Interviewer: The target is a DUF5655 domain-containing protein from Vibrio, with this sequence: MNTQSKTDFDEINAFLQSQHKETDESRSEVAFFEELTKQIQDKFGDQIRVYKENSMAGRWQEPLFTFSDGKRITVICERPNYIYQVSFIDDANDSRRLMLPVKPEYVDFDNKTATFYGRDNISEYVSDCISSILNK
The starting binder is an antibody Fv, heavy chain H: and light chain L:, each numbered straight along its sequence: VH: QVQLTESGPGLVAPSQSLSITCTVSGFSLKYKPIHWVRQPPGKGLEWLVVILPDGSTYYNSALKSRLSISKDNSKSQVFLKMNSLQTDDTAMYYCAREQKGLYWGQGTTLTVSS VL: DIELTQSPATLSVTPGDSVSLSCRASQSIRRFLHWYQQKSHESPRLLIKYISTLVSGIPSRFSGSGSGTDFTLSINSVETEDFGMYFCQQGYDPEFTFGGGTKLEIK

The predicted pose of the binder on its target:
Amino acid sequence: MNTQSKTDFDEINAFLQSQHKETDESRSEVAFFEELTKQIQDKFGDQIRVYKENSMAGRWQEPLFTFSDGKRITVICERPNYIYQVSFIDDANDSRRLMLPVKPEYVDFDNKTATFYGRDNISEYVSDCISSILNK
Amino acid sequence: QVQLTESGPGLVAPSQSLSITCTVSGFSLKYKPIHWVRQPPGKGLEWLVVILPDGSTYYNSALKSRLSISKDNSKSQVFLKMNSLQTDDTAMYYCAREQKGLYWGQGTTLTVSS
Amino acid sequence: DIELTQSPATLSVTPGDSVSLSCRASQSIRRFLHWYQQKSHESPRLLIKYISTLVSGIPSRFSGSGSGTDFTLSINSVETEDFGMYFCQQGYDPEFTFGGGTKLEIK
């Protein structure tokens, strides 16, 4: 009976599956954030500047859609392909969140962070926020 | 006034299929995931499936071959189908809205009996 | 799949006692841990989200703590309305799982 060899094989397979999953997630998030950035840049041109920061996981970059006064709309991925958050941030690092200018039904009581389940509605919401800020 | 209301057949013979509908109001399926969870009489909670706003899904892997979920955003309805029912599928079936945790409907009872 | 183990299975107390309910995860689930109360013949009710955030309308005698794999729901001075089942749930993996539950009953 070769119980130790089977256990080692199962552990190796689990590790390899984990590495493949993380690579696929990273590629998927990179593609999403690149497309989001392209859509916003195409719509607003030089009215905003886009900077990028490494995600908390360090495996992709997240955009900072930055206005001339240094304020920015940020999009972060909390869980790949599941949970994303949009915030409006003062120039002075991330310690100061501002009220979001568009108040959709998924913005909770504090009005400072919009939480999205999935990706489909993020570009439209970010676009609406940027438009609102630019047209004040 | 957020509401989730489950409706289903109540009693079904073994080997047949279950179809249960979750009708929601007070929020849009365009923005919130809907989960299905079941609870056999006197037992704990078993998560079944979620459908995300974009239509993507995650299934309980032990039941995946028998489950499907779909929705109709315009009707505010989510549909659960389960094939090859057996008596141990007898349970209360809940739908739940996800918003940083789960908010549950009242549930609908399914009894699978000859 | 991520297993959640709740203990004890049953906890018998007198109103006014303070109690703690344990939930342990088979791997780290970070902060994605929620607590539900289920009274007889009712649907589960969300009590605490993300380990320690009390849901609006839930009495302040409820609190949550823990991290990673070990989590605790605490009830300070149990009231008669608190008797029932308590479940933990992980949302770290999109395939959600629940603990087996702890029954809080009158001694």
Where does it sit?

Designer: Mostly on target strands, around Glu78, Arg79, Tyr82 and Tyr117, with the loop at Glu105 and Tyr106 and helix residue Asn121 at the edge. Bear in mind that every structure and every binding outcome here is computed, not measured.

Interviewer: Before I put the double swap H:glutamate 98 to proline with L:tyrosine 92 to phenylalanine on the order sheet, tell me: does it hurt binding to the target?

Designer: Yes, binding is predicted to suffer badly, so the start remains the best design so far. H:Glu98, in the third heavy-chain loop (CDR-H3), hydrogen-bonds to target Tyr82 and packs against Tyr82 and Tyr117. L:Tyr92, in CDR-L3, rests on target Arg79 and bonds to it through its backbone. The mutant has no reliable modelled pose, so its new contacts can't be read. Proline's side chain cannot hydrogen-bond, which may contribute, but the two swaps aren't separated.

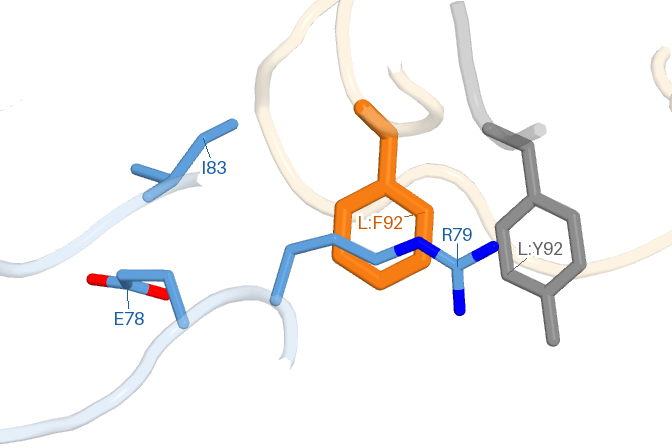
L:tyrosine 92 to phenylalanine near target Glu78, Arg79 and Ile83, with the old side chain gray, the new one orange and the target blue. Throughout, dashed lines are the polar contacts of just the one model drawn; some don't hold up in repeat predictions, and the text doesn't count them.

Interviewer: Kindly let me know what you would expect H:glutamate 98 to aspartate, on its own, to do to the strength of binding, if anything.

Designer: Probably weaken it, by the predictions, and plainly so; the start stays in place. Aspartate keeps the negative charge but is one carbon shorter. A likely reason is that it no longer reaches Tyr82 and Tyr117 as glutamate does, though again the model gives no dependable pose to check.

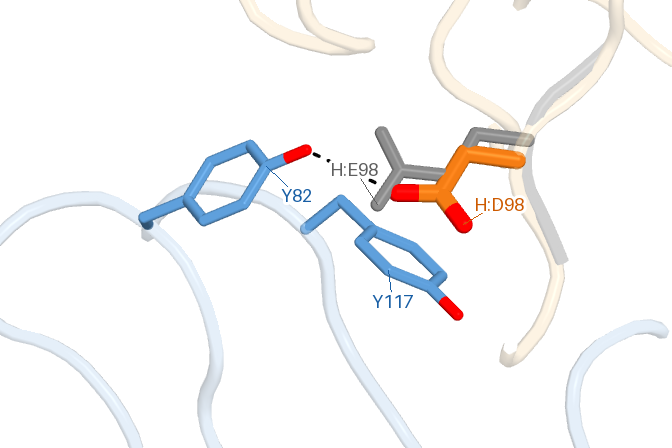
H:glutamate 98 to aspartate, shown with target Tyr82 and Tyr117.

Interviewer: Gain, loss or no change from H:lysine 32 to arginine?

Designer: Gain, a plain one by prediction, and this mutant becomes the best design so far. The residue sits in CDR-H1. As lysine it only grazes target Glu105 and Tyr106; as arginine it packs against Asp108 and Tyr117. Arginine keeps the positive charge and has a larger, flatter end group, which probably suits an acid beside an aromatic ring. Elsewhere, L:Arg30 gains a salt bridge with Glu78, while H:Asp54 loses its packing on Asp120.

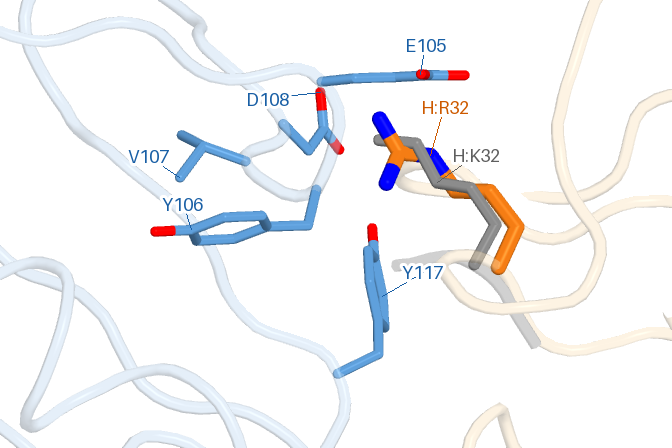
H:lysine 32 to arginine, with target Glu105, Tyr106, Val107, Asp108 and Tyr117.

Interviewer: If you can, please tell me: with H:glutamate 98 to methionine, does the binder become less sticky toward the target?

Designer: Yes, it is predicted to be much less sticky, and the H:Arg32 design stays the best. Methionine is about as long as glutamate but carries no charge and cannot replace the hydrogen bond to target Tyr82. That lost polarity is the likely problem, although no confident placement of the new side chain is available.

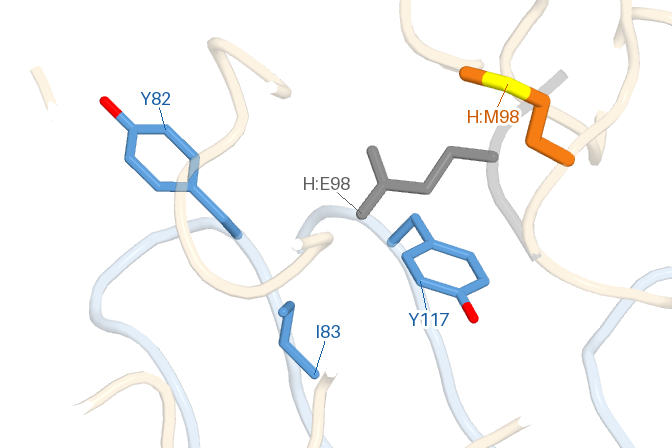
H:glutamate 98 to methionine, with target Tyr82, Ile83 and Tyr117.

Interviewer: Would the mutant with H:glutamate 98 to serine be preferred over the best design so far for engaging the target?

Designer: No, the current best is predicted to bind far better, and it is kept. Here the pose is readable: the bond to Tyr82 is gone, and serine just brushes Tyr117. Serine is polar but short, so it probably can't span the gap. H:Lys100 next door picks up contacts with target Phe109, which evidently don't compensate in the prediction.

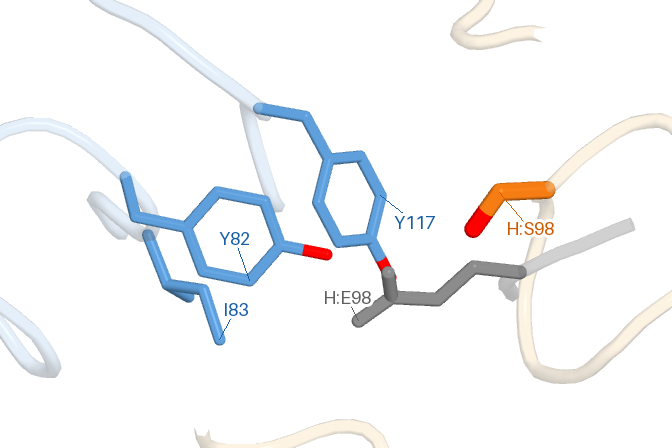
H:glutamate 98 to serine, with target Tyr82, Ile83 and Tyr117.

Interviewer: Does the binder bind the target better with L:glycine 91 to histidine?

Designer: No, about the same by prediction, so the best design so far doesn't change. Glycine 91, in CDR-L3, has no steady contact with the target, and histidine makes only light contact with Glu78 and Arg79. Nearby, L:Tyr50 gains a hydrogen bond to Glu78 while L:Arg30 loses its salt bridge to that same residue. Those changes may roughly cancel.

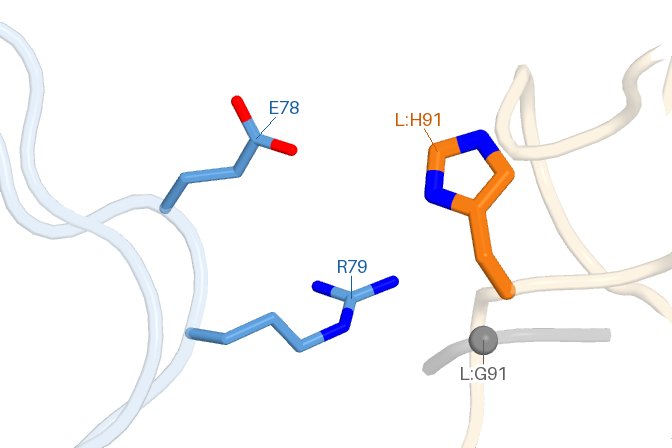
L:glycine 91 to histidine, with target Glu78 and Arg79.

Interviewer: Before I put H:proline 53 to methionine together with H:tyrosine 58 to glycine on the order sheet, tell me: does it hurt binding to the target?

Designer: Yes, the predicted loss is large, and the best design so far stands. Both residues belong to CDR-H2. Proline 53 packs on target Tyr117; Tyr58 lightly touches Asn81. Glycine removes a whole aromatic side chain, a plausible cost, but neither new residue is confidently placed and the swaps were not tried apart.

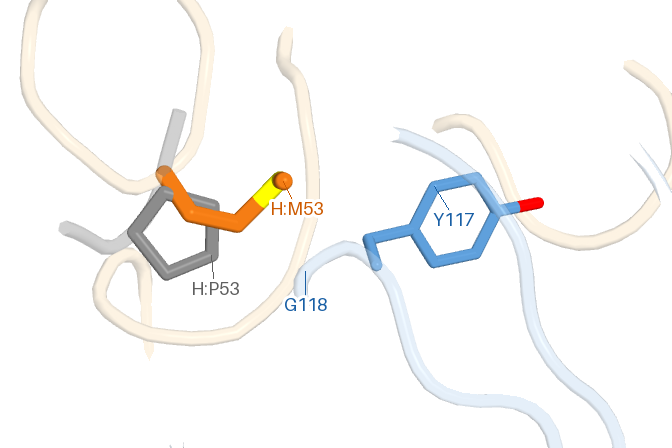
H:proline 53 to methionine, with target Tyr117 and Gly118.

Interviewer: Kindly let me know what you would expect H:glutamine 99 to tyrosine plus L:tyrosine 50 to methionine to do to the strength of binding, if anything.

Designer: Probably strengthen it: the predicted gain is plain, and this pair is carried forward. In CDR-H3, glutamine 99 contacts only target Asp108. Tyrosine there packs on Tyr106, Asp108, Thr115 and Tyr117, and its side chain hydrogen-bonds to the backbone of Tyr106 and Thr115. A broad aromatic ring with a polar tip likely suits that mixed surface. L:50, in CDR-L2, has no steady target contact before or after, so its share is unknown.

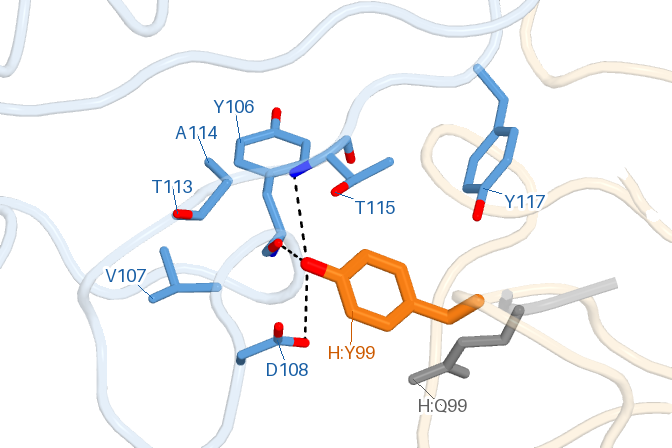
H:glutamine 99 to tyrosine, with target Tyr106, Asp108, Thr115 and Tyr117 among the residues drawn.

Interviewer: Gain, loss or no change from L:proline 94 to leucine?

Designer: Loss, a plain one in the predictions, so the best design so far is unchanged. This CDR-L3 residue packs on target Tyr82 both as proline and as leucine, so its own contacts don't explain the result. Two hydrogen bonds disappear elsewhere, from H:Tyr99 to Thr115 and from L:Arg30 to Glu78. Leucine is more flexible than proline, which may disturb the loop.

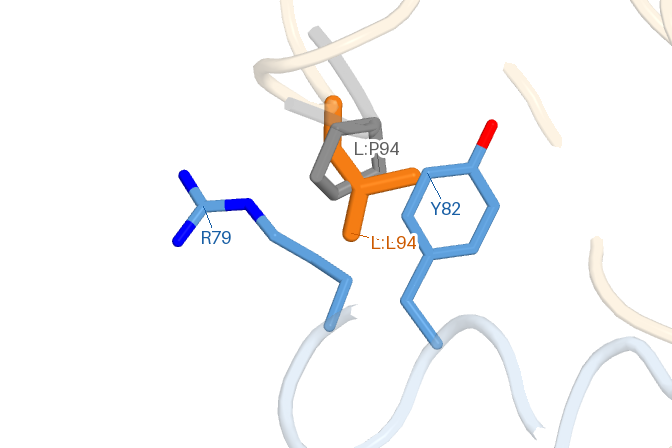
L:proline 94 to leucine, with target Arg79 and Tyr82.

Interviewer: If you can, please tell me: with H:tyrosine 99 to arginine and L:phenylalanine 96 to tyrosine, does the binder become less sticky toward the target?

Designer: Yes, much less sticky by prediction, and the H:Tyr99 version is kept. Arginine 99 loses both hydrogen bonds and nearly all the packing, merely skimming Asp108, Phe109 and Tyr117. L:Tyr96, in CDR-L3, does gain packing and a hydrogen bond on Tyr82. The likeliest reason for the drop is the lost aromatic contact at H:99, though the pair was only tested together.

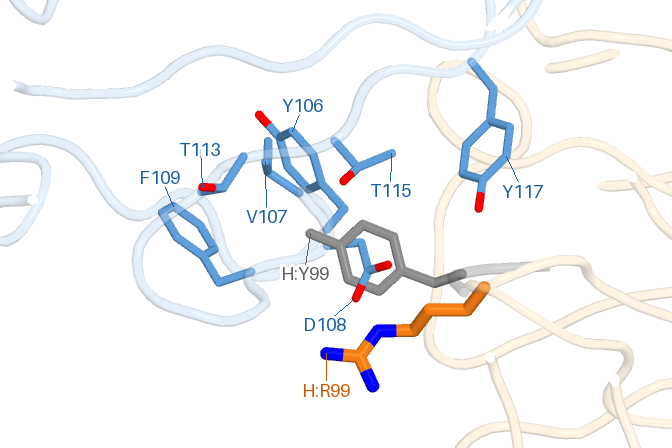
H:tyrosine 99 to arginine, with target Tyr106, Asp108, Phe109, Thr115 and Tyr117 among the residues drawn.

Interviewer: Would the mutant with H:arginine 32 back to lysine and L:tyrosine 92 to threonine be preferred over the best design so far?

Designer: No, the best design so far is predicted to bind far better and stays. Its H:Arg32 hydrogen-bonds to the backbone of target Glu105 and packs on Tyr106; lysine instead forms a salt bridge with Asp108. L:Thr92 keeps a backbone bond to Arg79 but not tyrosine's packing. H:Tyr99 also loses both its hydrogen bonds. Threonine's smaller surface may matter, but the swaps can't be credited separately.

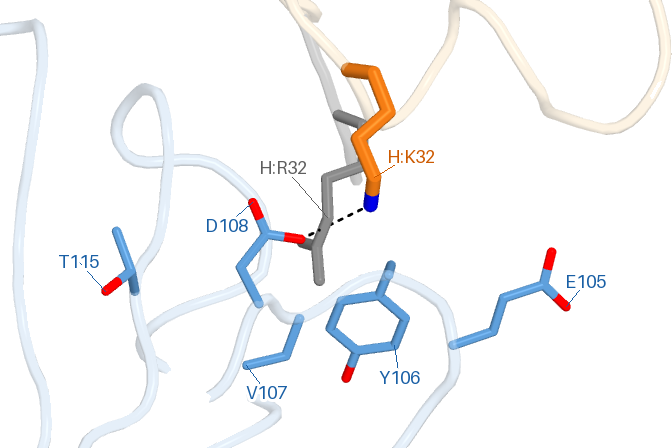
H:arginine 32 to lysine, with target Glu105, Tyr106, Val107, Asp108 and Thr115.

Interviewer: Does the binder bind the target better with H:aspartate 54 to tyrosine and L:phenylalanine 32 to glycine?

Designer: No, far worse by prediction, so nothing is carried forward. In CDR-H2, Asp54 sits near target Asp120, a like charge. Tyrosine removes that clash and gains a hydrogen bond to Asn121. In CDR-L1, however, Phe32 packs on Glu78 and Ile83, and glycine has no side chain to do so. That hole is a likely cost, but the whole pose shifts and the effects stay tangled.

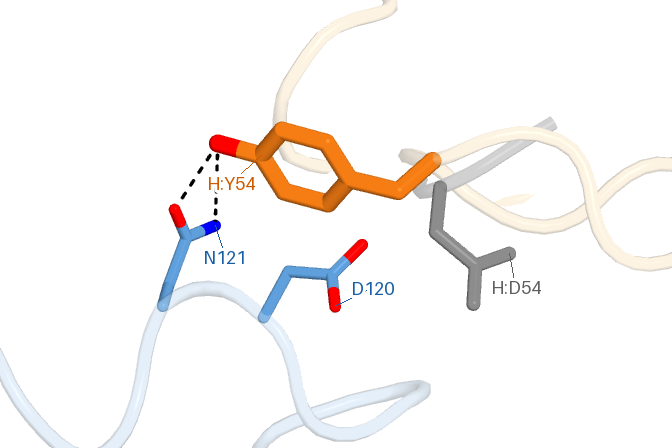
H:aspartate 54 to tyrosine, with target Asp120 and Asn121.

Interviewer: Before I put H:tyrosine 99 to glutamate with H:lysine 100 to leucine on the order sheet, tell me: does it hurt binding to the target?

Designer: No, it is predicted to help, plainly, and it becomes the best design so far. The pose shifts. Glutamate 99 gives up tyrosine's broad contacts and packs on target Val107. Position 100 trades lysine's salt bridge with Asp108 for leucine's packing on Val107 and Phe109, keeping its backbone bond to Tyr117. Leucine's greasy side chain probably suits those two residues. Why an acid is tolerated against valine, the contacts don't say.

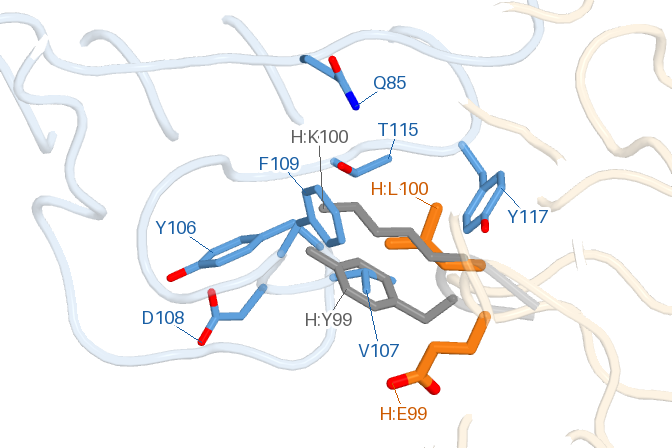
H:tyrosine 99 to glutamate and H:lysine 100 to leucine, with target Val107, Asp108, Phe109 and Tyr117 among the residues drawn.

Interviewer: Kindly let me know what you would expect L:phenylalanine 32 to tyrosine plus L:tyrosine 92 to leucine to do to the strength of binding, if anything.

Designer: Probably nothing; the prediction is about even, so the previous best is retained. Tyrosine 32 keeps the packing on Glu78 and Ile83 and adds hydrogen bonds to Glu78 and Gln85. Leucine 92 still packs on Arg79. Both swaps preserve bulk where it was, which may be why little changes.

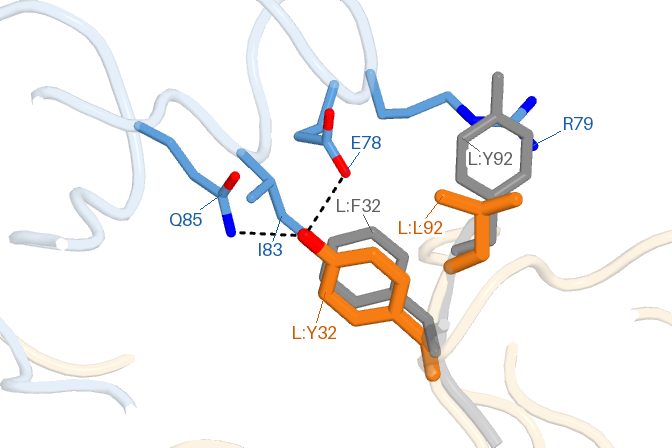
L:phenylalanine 32 to tyrosine and L:tyrosine 92 to leucine, with target Glu78, Arg79, Ile83 and Gln85.

Interviewer: Gain, loss or no change from H:proline 53 to tyrosine together with L:phenylalanine 32 to valine?

Designer: Loss, and a large one by prediction; the best design so far holds. Proline 53 leaves Tyr117, and tyrosine lands on target Gln41, Val50 and Lys52 instead. L:Val32 touches Ser68 rather than Glu78 and Ile83. The binder has moved to a different patch. Valine's smaller size may loosen the original grip, but the pair hides which swap matters.

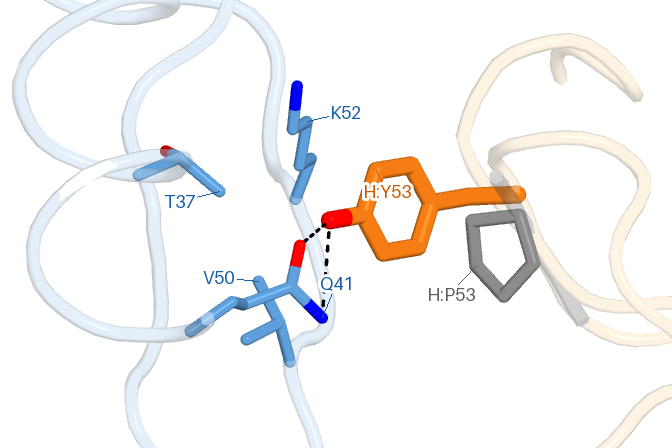
H:proline 53 to tyrosine, with the old binder laid onto the new pose and target Thr37, Gln41, Val50 and Lys52 drawn.

Interviewer: So which design finishes on top?

Designer: The one with H:Arg32, H:Glu99, H:Leu100 and L:Met50, predicted to bind far better than the start. Its sequence is: VH: QVQLTESGPGLVAPSQSLSITCTVSGFSLKYRPIHWVRQPPGKGLEWLVVILPDGSTYYNSALKSRLSISKDNSKSQVFLKMNSLQTDDTAMYYCAREELGLYWGQGTTLTVSS VL: DIELTQSPATLSVTPGDSVSLSCRASQSIRRFLHWYQQKSHESPRLLIKMISTLVSGIPSRFSGSGSGTDFTLSINSVETEDFGMYFCQQGYDPEFTFGGGTKLEIK

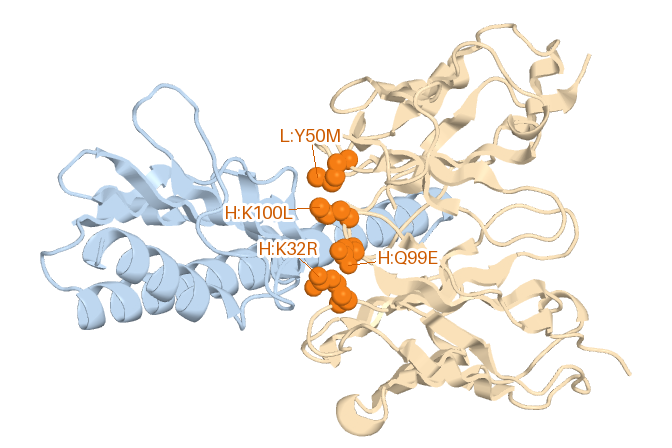
The whole final complex, target pale blue and binder pale orange, with the side chains that differ from the start as orange spheres.

Interviewer: What does this target want from a binder?

Designer: The predictions favor these choices. Keep glutamate at H:98: it needs both its acid and its length to serve Tyr82 and Tyr117, and shorter or uncharged replacements all score as losses. Put arginine at H:32, where it beats lysine in the one clean comparison. At H:100, a greasy leucine suits Val107 and Phe109, though it arrived together with H:Glu99. Position 99 depends on context: tyrosine and glutamate both appear in improved pairs, arginine in a poor one.

On the light chain, keep an aromatic ring at L:32 against Glu78 and Ile83; glycine and valine appear only in failing pairs, tyrosine in a neutral one. Keep proline at L:94. Something bulky at L:92 seems wise over Arg79, with leucine apparently tolerated. Leave H:Pro53 on Tyr117 too, since both pairs that change it are predicted to do much worse, though neither isolates it.